# Editing a nanobody against an anti-sigma factor antagonist

The target is an anti-sigma factor antagonist from Ignavibacteriota.

Target sequence: MNFETKHLDDFTIFQLKEKKLDANISGLVKAEVTLLVKGEGDTNLIIDLNDVEACDSSGLSALLVANRLINAVGGKLAIITSSEKILSLIRITQLHRVLFICADVDAAIKEFNNP

Starting nanobody, numbered sequentially along the chain: EVQLVESGGGLVQPGGSLTLSCAASGFSEDVDLMAWYRQAPGKKRELVAGIVDDDDMFYMDSVKGRFTISRDNAKNSVYLQMNSLRAEDTAVYYCATAVLRNGIIKIVWGQGTLVTVSS

Folding the sequences together gives this model.
């Protein structure tokens, strides 16, 4: 699984460098987010999906697990994507009511700073 | 041919309880995410609750504390335990999942089961 992690003072960026977030890698994404939250104590997380073109139910599962892990430590998760396929999936499932989706890092930082 | 079949709907008084079941068949792989939606008369279908894997659950605020979602992978089934039912819970309840088919994400819906909460 190709990814980059950037640790900043108030949040971490996990950038997935795969074309698909699906069953082939969803377990690895869950494991990596678990390490960031439980092993390293991160409280605010950006999952950057801008390189990701498609997502299935296993991929959605990984995002929901990440959201729950971050919320459990009092943090916020932001998901960055401009993919119309991913945005359509989130809209039709209504998971935008559970997940915070935004266009860029600046929008994510605004959400993290919103009490 | 992926299929979801809901059951357990019926007529119940306010404050009562029902258990809905969703049986899944025709899946080639395990389904990681299952969710319940409902559609009240004249309203849009709305998300109610979901379960990820075996033990990661989420609930909309309107049902949190009253509804419990659970899963039995041996039976390929998901359940929605509905307690302290209110008139506003009256709806057709659907289970759903997303599947990847030929590179295209598709939402699979069941046929629905009617829950009526009335005195």
């Amino acid at each position: 699984m190709n990814f980059e992690t950037k640790h900043l003072d108030d949040f971490t960026i996990f950038q997935l460098k795969e074309k698909k977030l699906d069953a082939n890698i969803s377990g690895l994404v869950k494991a990596e987010v678990t390490l960031l939250v439980k092993g390293e104590g991160d409280t605010n997380l950006i999952i950057d999906l801008n390189d990701v073109e498609a997502c299935d139910s296993s991929g959605l599962s990984a995002l929901l697990v990440a959201n729950r892990l971050i919320n459990a430590v009092g943090g916020k998760l932001a998901i960055i994507t401009s993919s119309e396929k991913i945005l359509s999936l989130i809209r039709i499932t209504q998971l935008h009511r559970v997940l915070f989706i935004c266009a860029d890092v600046d929008a994510a930082i605004k959400e993290f700073n919103n009490p | 041919e992926v299929q979801l079949v809901e059951s357990g709907g019926g007529l119940v008084q306010p404050g009562g309880s029902l258990t809905l079941s969703c049986a899944a068949s025709g899946f080639s792989e395990d389904v990681d995410l299952m969710a319940w939606y409902r559609q009240a008369p004249g309203k849009k279908r709305e998300l109610v609750a979901g379960i990820v894997d075996d033990d990661d659950m989420f609930y909309m605020d309107s049902v949190k504390g009253r509804f419990t979602i659970s899963r039995d992978n041996a039976k390929n089934s998901v359940y929605l335990q509905m307690n302290s039912l209110r008139a506003e819970d009256t709806a057709v309840y659907y289970c759903a999942t997303a599947v990847l088919r030929n590179g295209i994400i598709k939402i699979v819906w069941g046929q629905g089961t009617l829950v009526t909460v009335s005195s």

All structures and outcomes here are computed predictions, plausible but never measured.

## D53→N and F58→E

What happens when the binder's CDR2 loop loses one negative charge and gains another?

Result: The variant greatly underperforms the starting design in silico. Binder D53 originally forms a salt bridge with target K30, while binder F58 rests against target L64, L95 and V98. The variant has no reliable placement, plausibly because glutamate suits that greasy patch poorly, though either edit could contribute.

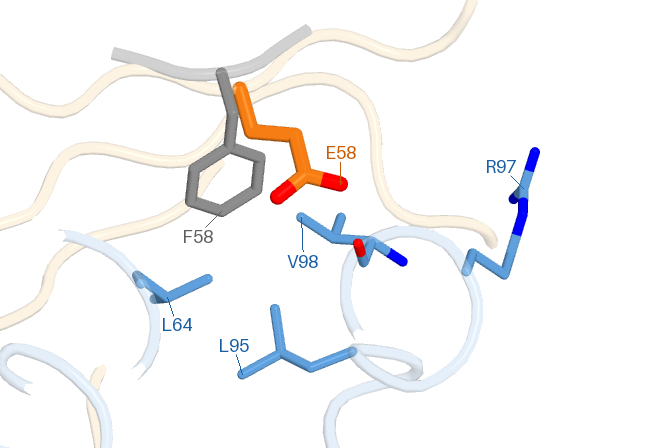
F58→E overlaid on the earlier pose near target L64, L95, R97 and V98, with the old side chain gray, the new one orange and the target blue. Throughout, dashed lines are the polar contacts of just the one model drawn; the text counts only contacts that most of the models share.

## V52→Y

How does tyrosine fare in place of a small valine in CDR2?

Result: It underperforms in silico by a wide margin. Valine sits against target S61 and L64, and tyrosine leaves the docking uncertain. Its ring is probably too large for the space beside that helix.

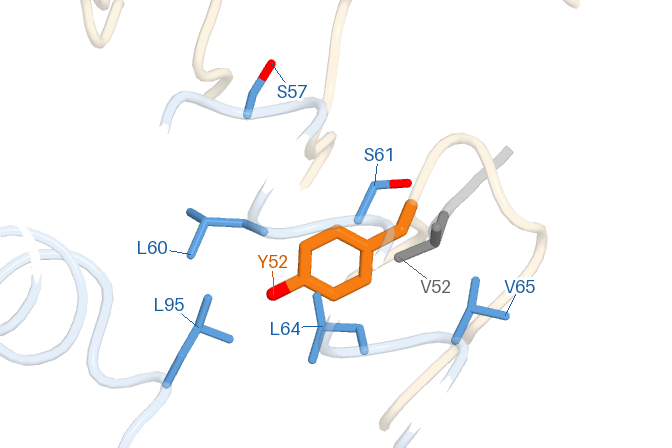
V52→Y overlaid on the earlier pose near target S57, L60, S61 and L64.

## M57→R

Does a positive charge at CDR2 position 57 matter?

Result: The variant roughly ties the current lead in silico and is not kept. Neither methionine nor arginine makes lasting contact with the target, which may explain the indifference.

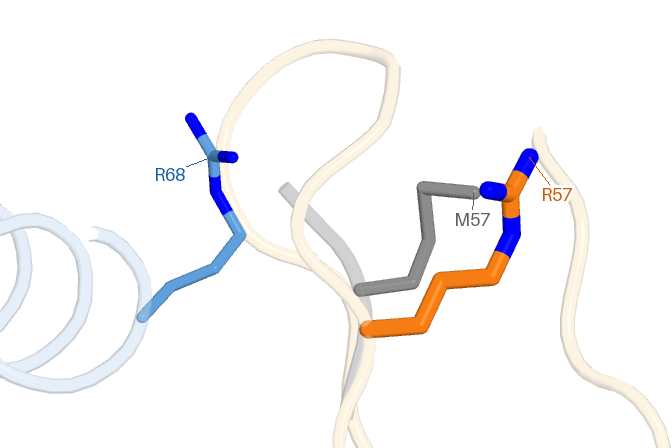
M57→R near target R68.

## M57→N and F58→V

What if two neighbouring side chains both shrink?

Result: In silico, the pair underperforms badly. Valine stays hydrophobic but probably cannot span target L64, L95 and V98 as phenylalanine does. No dependable complex emerges, and asparagine's share is unknown.

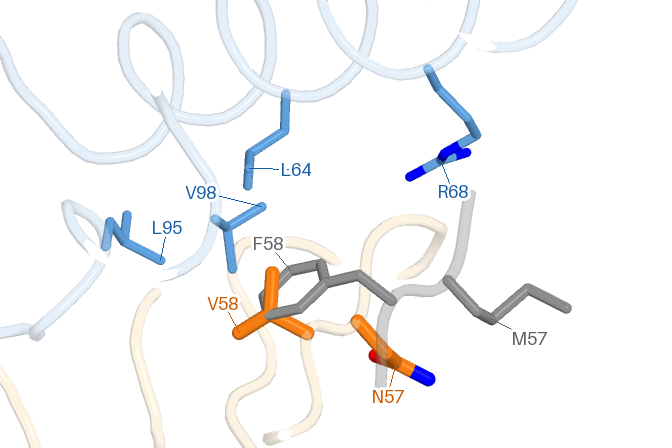
F58→V and M57→N near target L64, R68, L95 and V98.

## F58→V and I107→Y

Suppose CDR2 gives up a ring and CDR3 gains one: what follows?

Result: This variant heavily underperforms in silico. Binder I107 only grazes target I92 and T93, whereas binder F58 lies against the hydrophobic patch. Losing that ring is the likelier cause, but with the new geometry unresolved, tyrosine cannot be cleared.

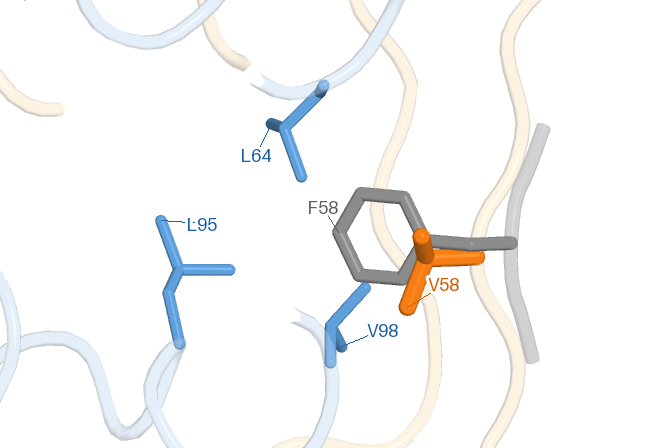
F58→V overlaid on the earlier pose near target L64, L95 and V98.

## L33→I and I107→L

What does exchanging leucine and isoleucine between CDR1 and CDR3 do?

Result: The variant is about level with the current lead in silico, and neither edit is kept. Binder position 33 adds target L60 and S61 to its L64 contact, and position 107 settles more closely against target I92 and T93. Extra contacts need not make a better design.

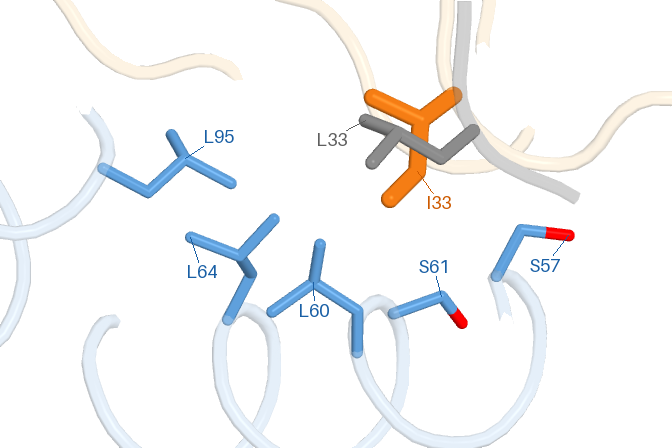
L33→I near target L60, S61 and L64.

## I107→E

How does binder position 107 respond to an acid?

Result: The edit underperforms sharply in silico. Isoleucine's light touch on target I92 and T93 gives way to an uncertain docking. Even at a marginal contact, partly shielding a charge from water may be costly.

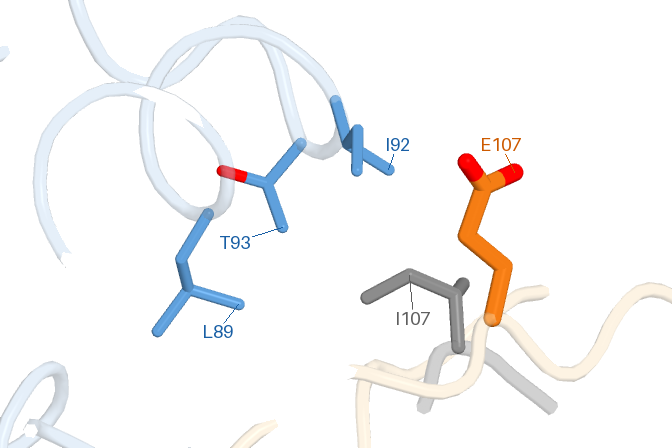
I107→E near target L89, I92 and T93.

## D55→P and F58→Y

What comes of a proline in CDR2 and a hydroxyl on the nearby phenylalanine?

Result: The variant underperforms in silico and cannot be placed with confidence. Binder D55 has no stable target contact, but proline could distort the loop. Tyrosine could also press a polar group against target L64, L95 and V98.

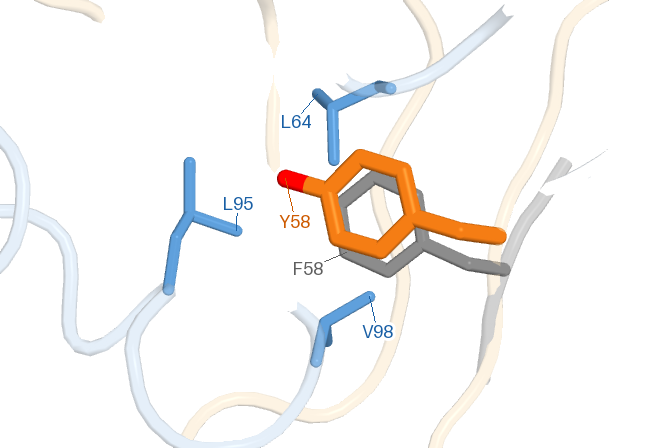
F58→Y near target L64, L95 and V98.

## M57→D and F58→L

How does leucine serve at binder position 58, with an acid next door?

Result: The pair severely underperforms in silico, so the starting design remains the current lead. Phenylalanine's fit against target L64, L95 and V98 gives way to no clear arrangement. Leucine may lack the broad, flat face this patch favors, although aspartate could share the blame.

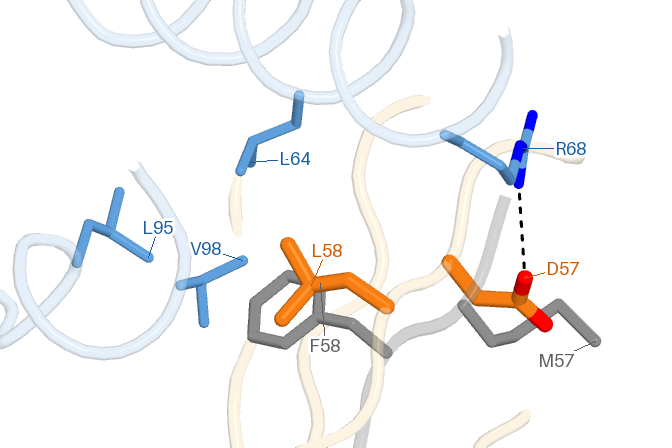
F58→L and M57→D near target L64, R68, L95 and V98.

## D32→I

What if an acid in CDR1 becomes hydrophobic?

Result: The variant outperforms the starting design in silico and becomes the current lead. Aspartate's hydrogen bond to target S58 is replaced by isoleucine packing against target L89, and the binder shifts. Binder L33 moves from target L64 to T93, and binder V52 gains target S57 and L60. The salt bridge to target K30 disappears, as does binder I105's contact with target D56. Burying nonpolar surface apparently outweighs those losses.

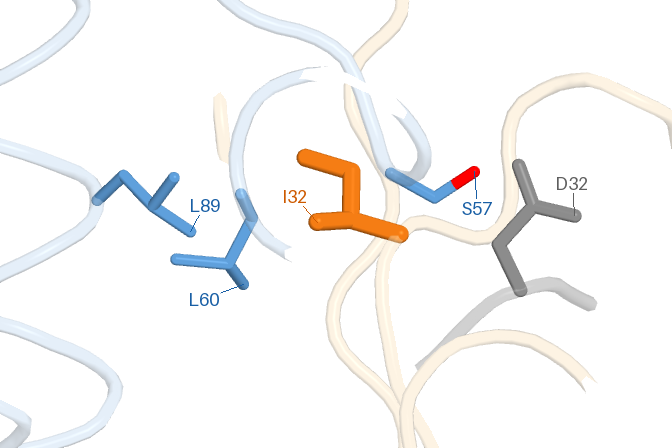
D32→I near target S57, L60 and L89, with the old binder overlaid on the new pose.

## V52→K and D53→N

What follows from making CDR2 more positive?

Result: In silico, the variant underperforms the current lead by far. Binder V52 nestles among target S57, L60, S61 and L64, while binder D53 only brushes nearby serines. A long, charged lysine probably fits that niche poorly, though the docking is uncertain and neither edit is isolated.

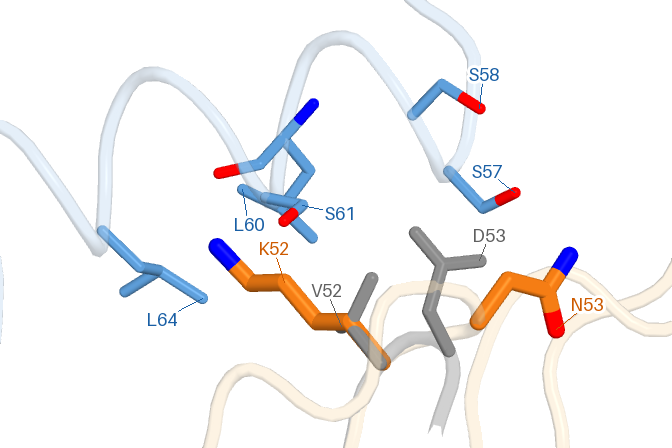
V52→K and D53→N overlaid on the earlier pose near target S57, S58, L60, S61 and L64.

## F58→W

What does a larger ring do at binder position 58?

Result: Tryptophan greatly underperforms in silico. Phenylalanine covers target L64, L95 and V98, but its replacement yields no trustworthy placement. Since this edit stands alone and stays aromatic, size and shape seem to matter here.

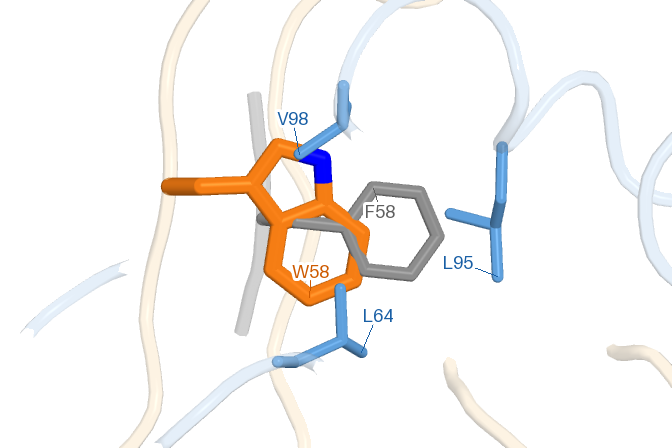
F58→W near target L64, L95 and V98.

## I32→Q and M57→D

How does the binder fare when two nonpolar side chains turn polar?

Result: It underperforms in silico. Position 32 leaves target L89 to lie against target S58 and hydrogen-bond to S61, while position 57 loses the backbone hydrogen bond to target R68 seen in the current lead. The binder shifts, regaining its salt bridge to target K30 but losing L33's contact with target T93 and V52's with target S57 and L60. Packing again appears more valuable, though both edits may contribute.

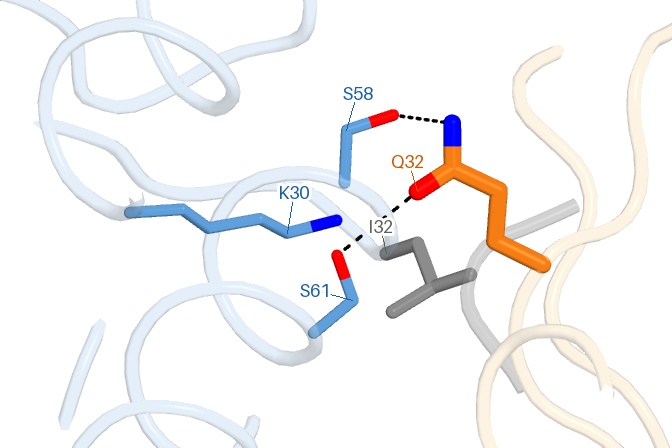
I32→Q near target K30, S58 and S61, with the old binder overlaid on the new pose.

## L33→R and G103→D

What if CDR1 and CDR3 each gain a charge?

Result: The variant underperforms heavily in silico, with no settled docking. Binder L33 rests on target T93, where arginine may be too long and too polar. Binder G103 makes no lasting contact, but replacing a glycine could strain its loop.

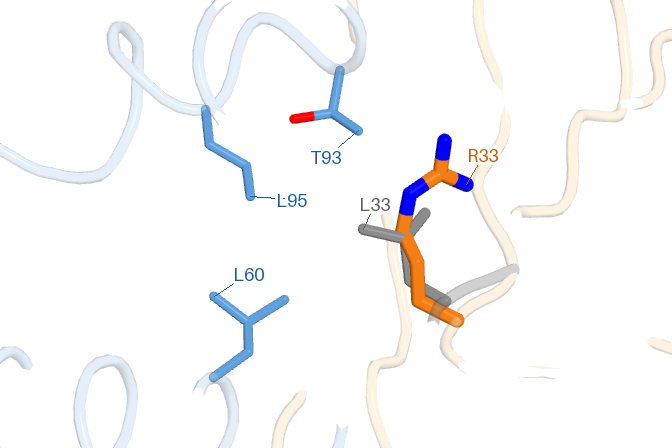
L33→R overlaid on the earlier pose near target L60, T93 and L95.

## L100→Y and I107→Q

What do two uncharged polar groups bring to CDR3?

Result: Together they outperform the current lead in silico, and both are kept. Binder Y100 lightly touches target C55 and K85, where leucine has no stable contact, and binder Q107 preserves the packing against target I92. Neutral glutamine may be easier to accommodate than glutamate, but these small contact changes do not clearly explain the gain.

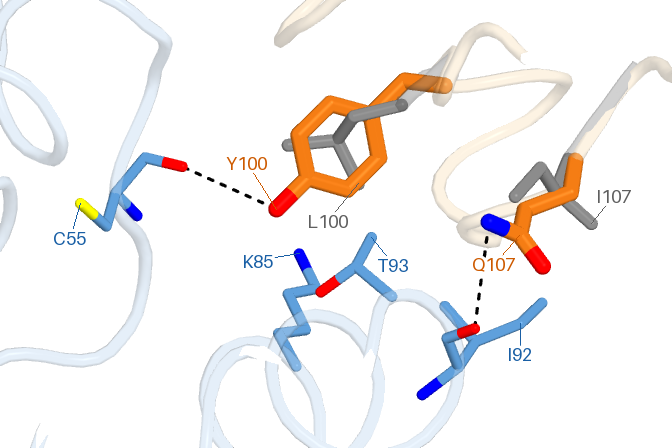
I107→Q and L100→Y near target C55, K85, I92 and T93.

## D53→G and M57→T

What happens when CDR2 drops one side chain and shortens another?

Result: The variant outperforms in silico and takes over as the current lead. Binder position 53 gives up a hydrogen bond to target S57, while position 57 goes from grazing target R68 to hydrogen-bonding with it through the backbone. Glycine's flexibility might help the loop settle, but neither edit can be credited alone.

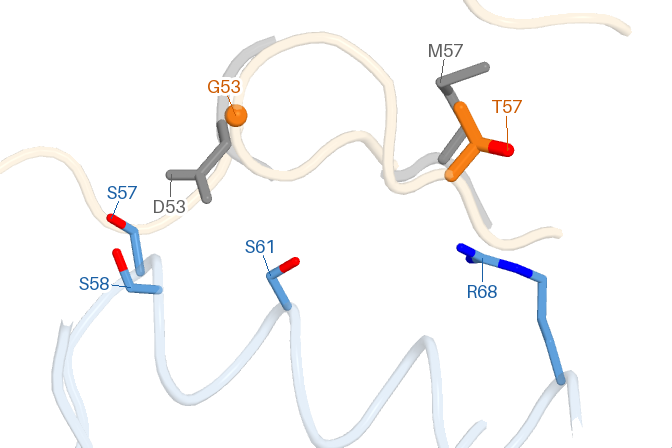
D53→G and M57→T near target S57, S58, S61 and R68.

## What the target wants

The best design carries D32→I, D53→G, M57→T, L100→Y and I107→Q. It far outperforms the start in silico, and its interface is predicted with moderate confidence.

Final sequence: EVQLVESGGGLVQPGGSLTLSCAASGFSEDVILMAWYRQAPGKKRELVAGIVGDDDTFYMDSVKGRFTISRDNAKNSVYLQMNSLRAEDTAVYYCATAVYRNGIIKQVWGQGTLVTVSS

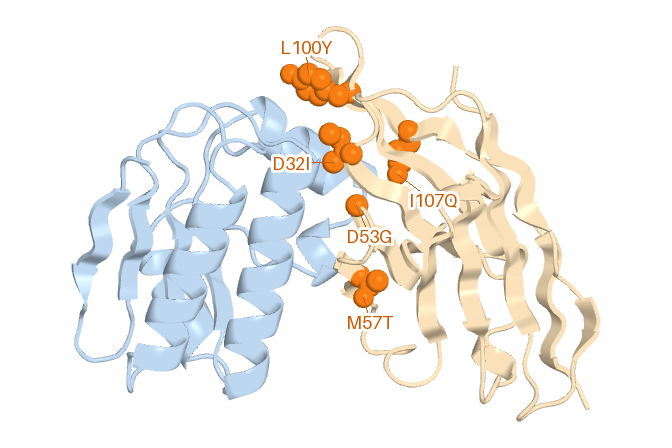
The final complex, with the target pale blue, the binder pale orange and the side chains that differ from the start as orange spheres.

The predictions favor closely fitted hydrophobic side chains against the target's helices: binder F58 on target L64, L95 and V98, a small V52 beside target L60 and L64, and I32 on target L89. Binder L33 and I105 extend that surface, and a neutral Q107 both packs against target I92 and hydrogen-bonds to its backbone.

Polar contacts surround this modelled core. Binder D56 and E46 form salt bridges with target R68 and R97 respectively, and the backbone of binder T57 also bonds to R68. Framework residues Y37, R45 and L47 hydrogen-bond to target T93 or Q94, though no variant tests them.

The predictions argue against replacing binder F58, adding bulk at position 52, or placing an acid at 107. Positive charges at 33 and 52 also look unfavorable, although each is tried only alongside another edit. The salt bridge to target K30 appears expendable when nonpolar packing improves.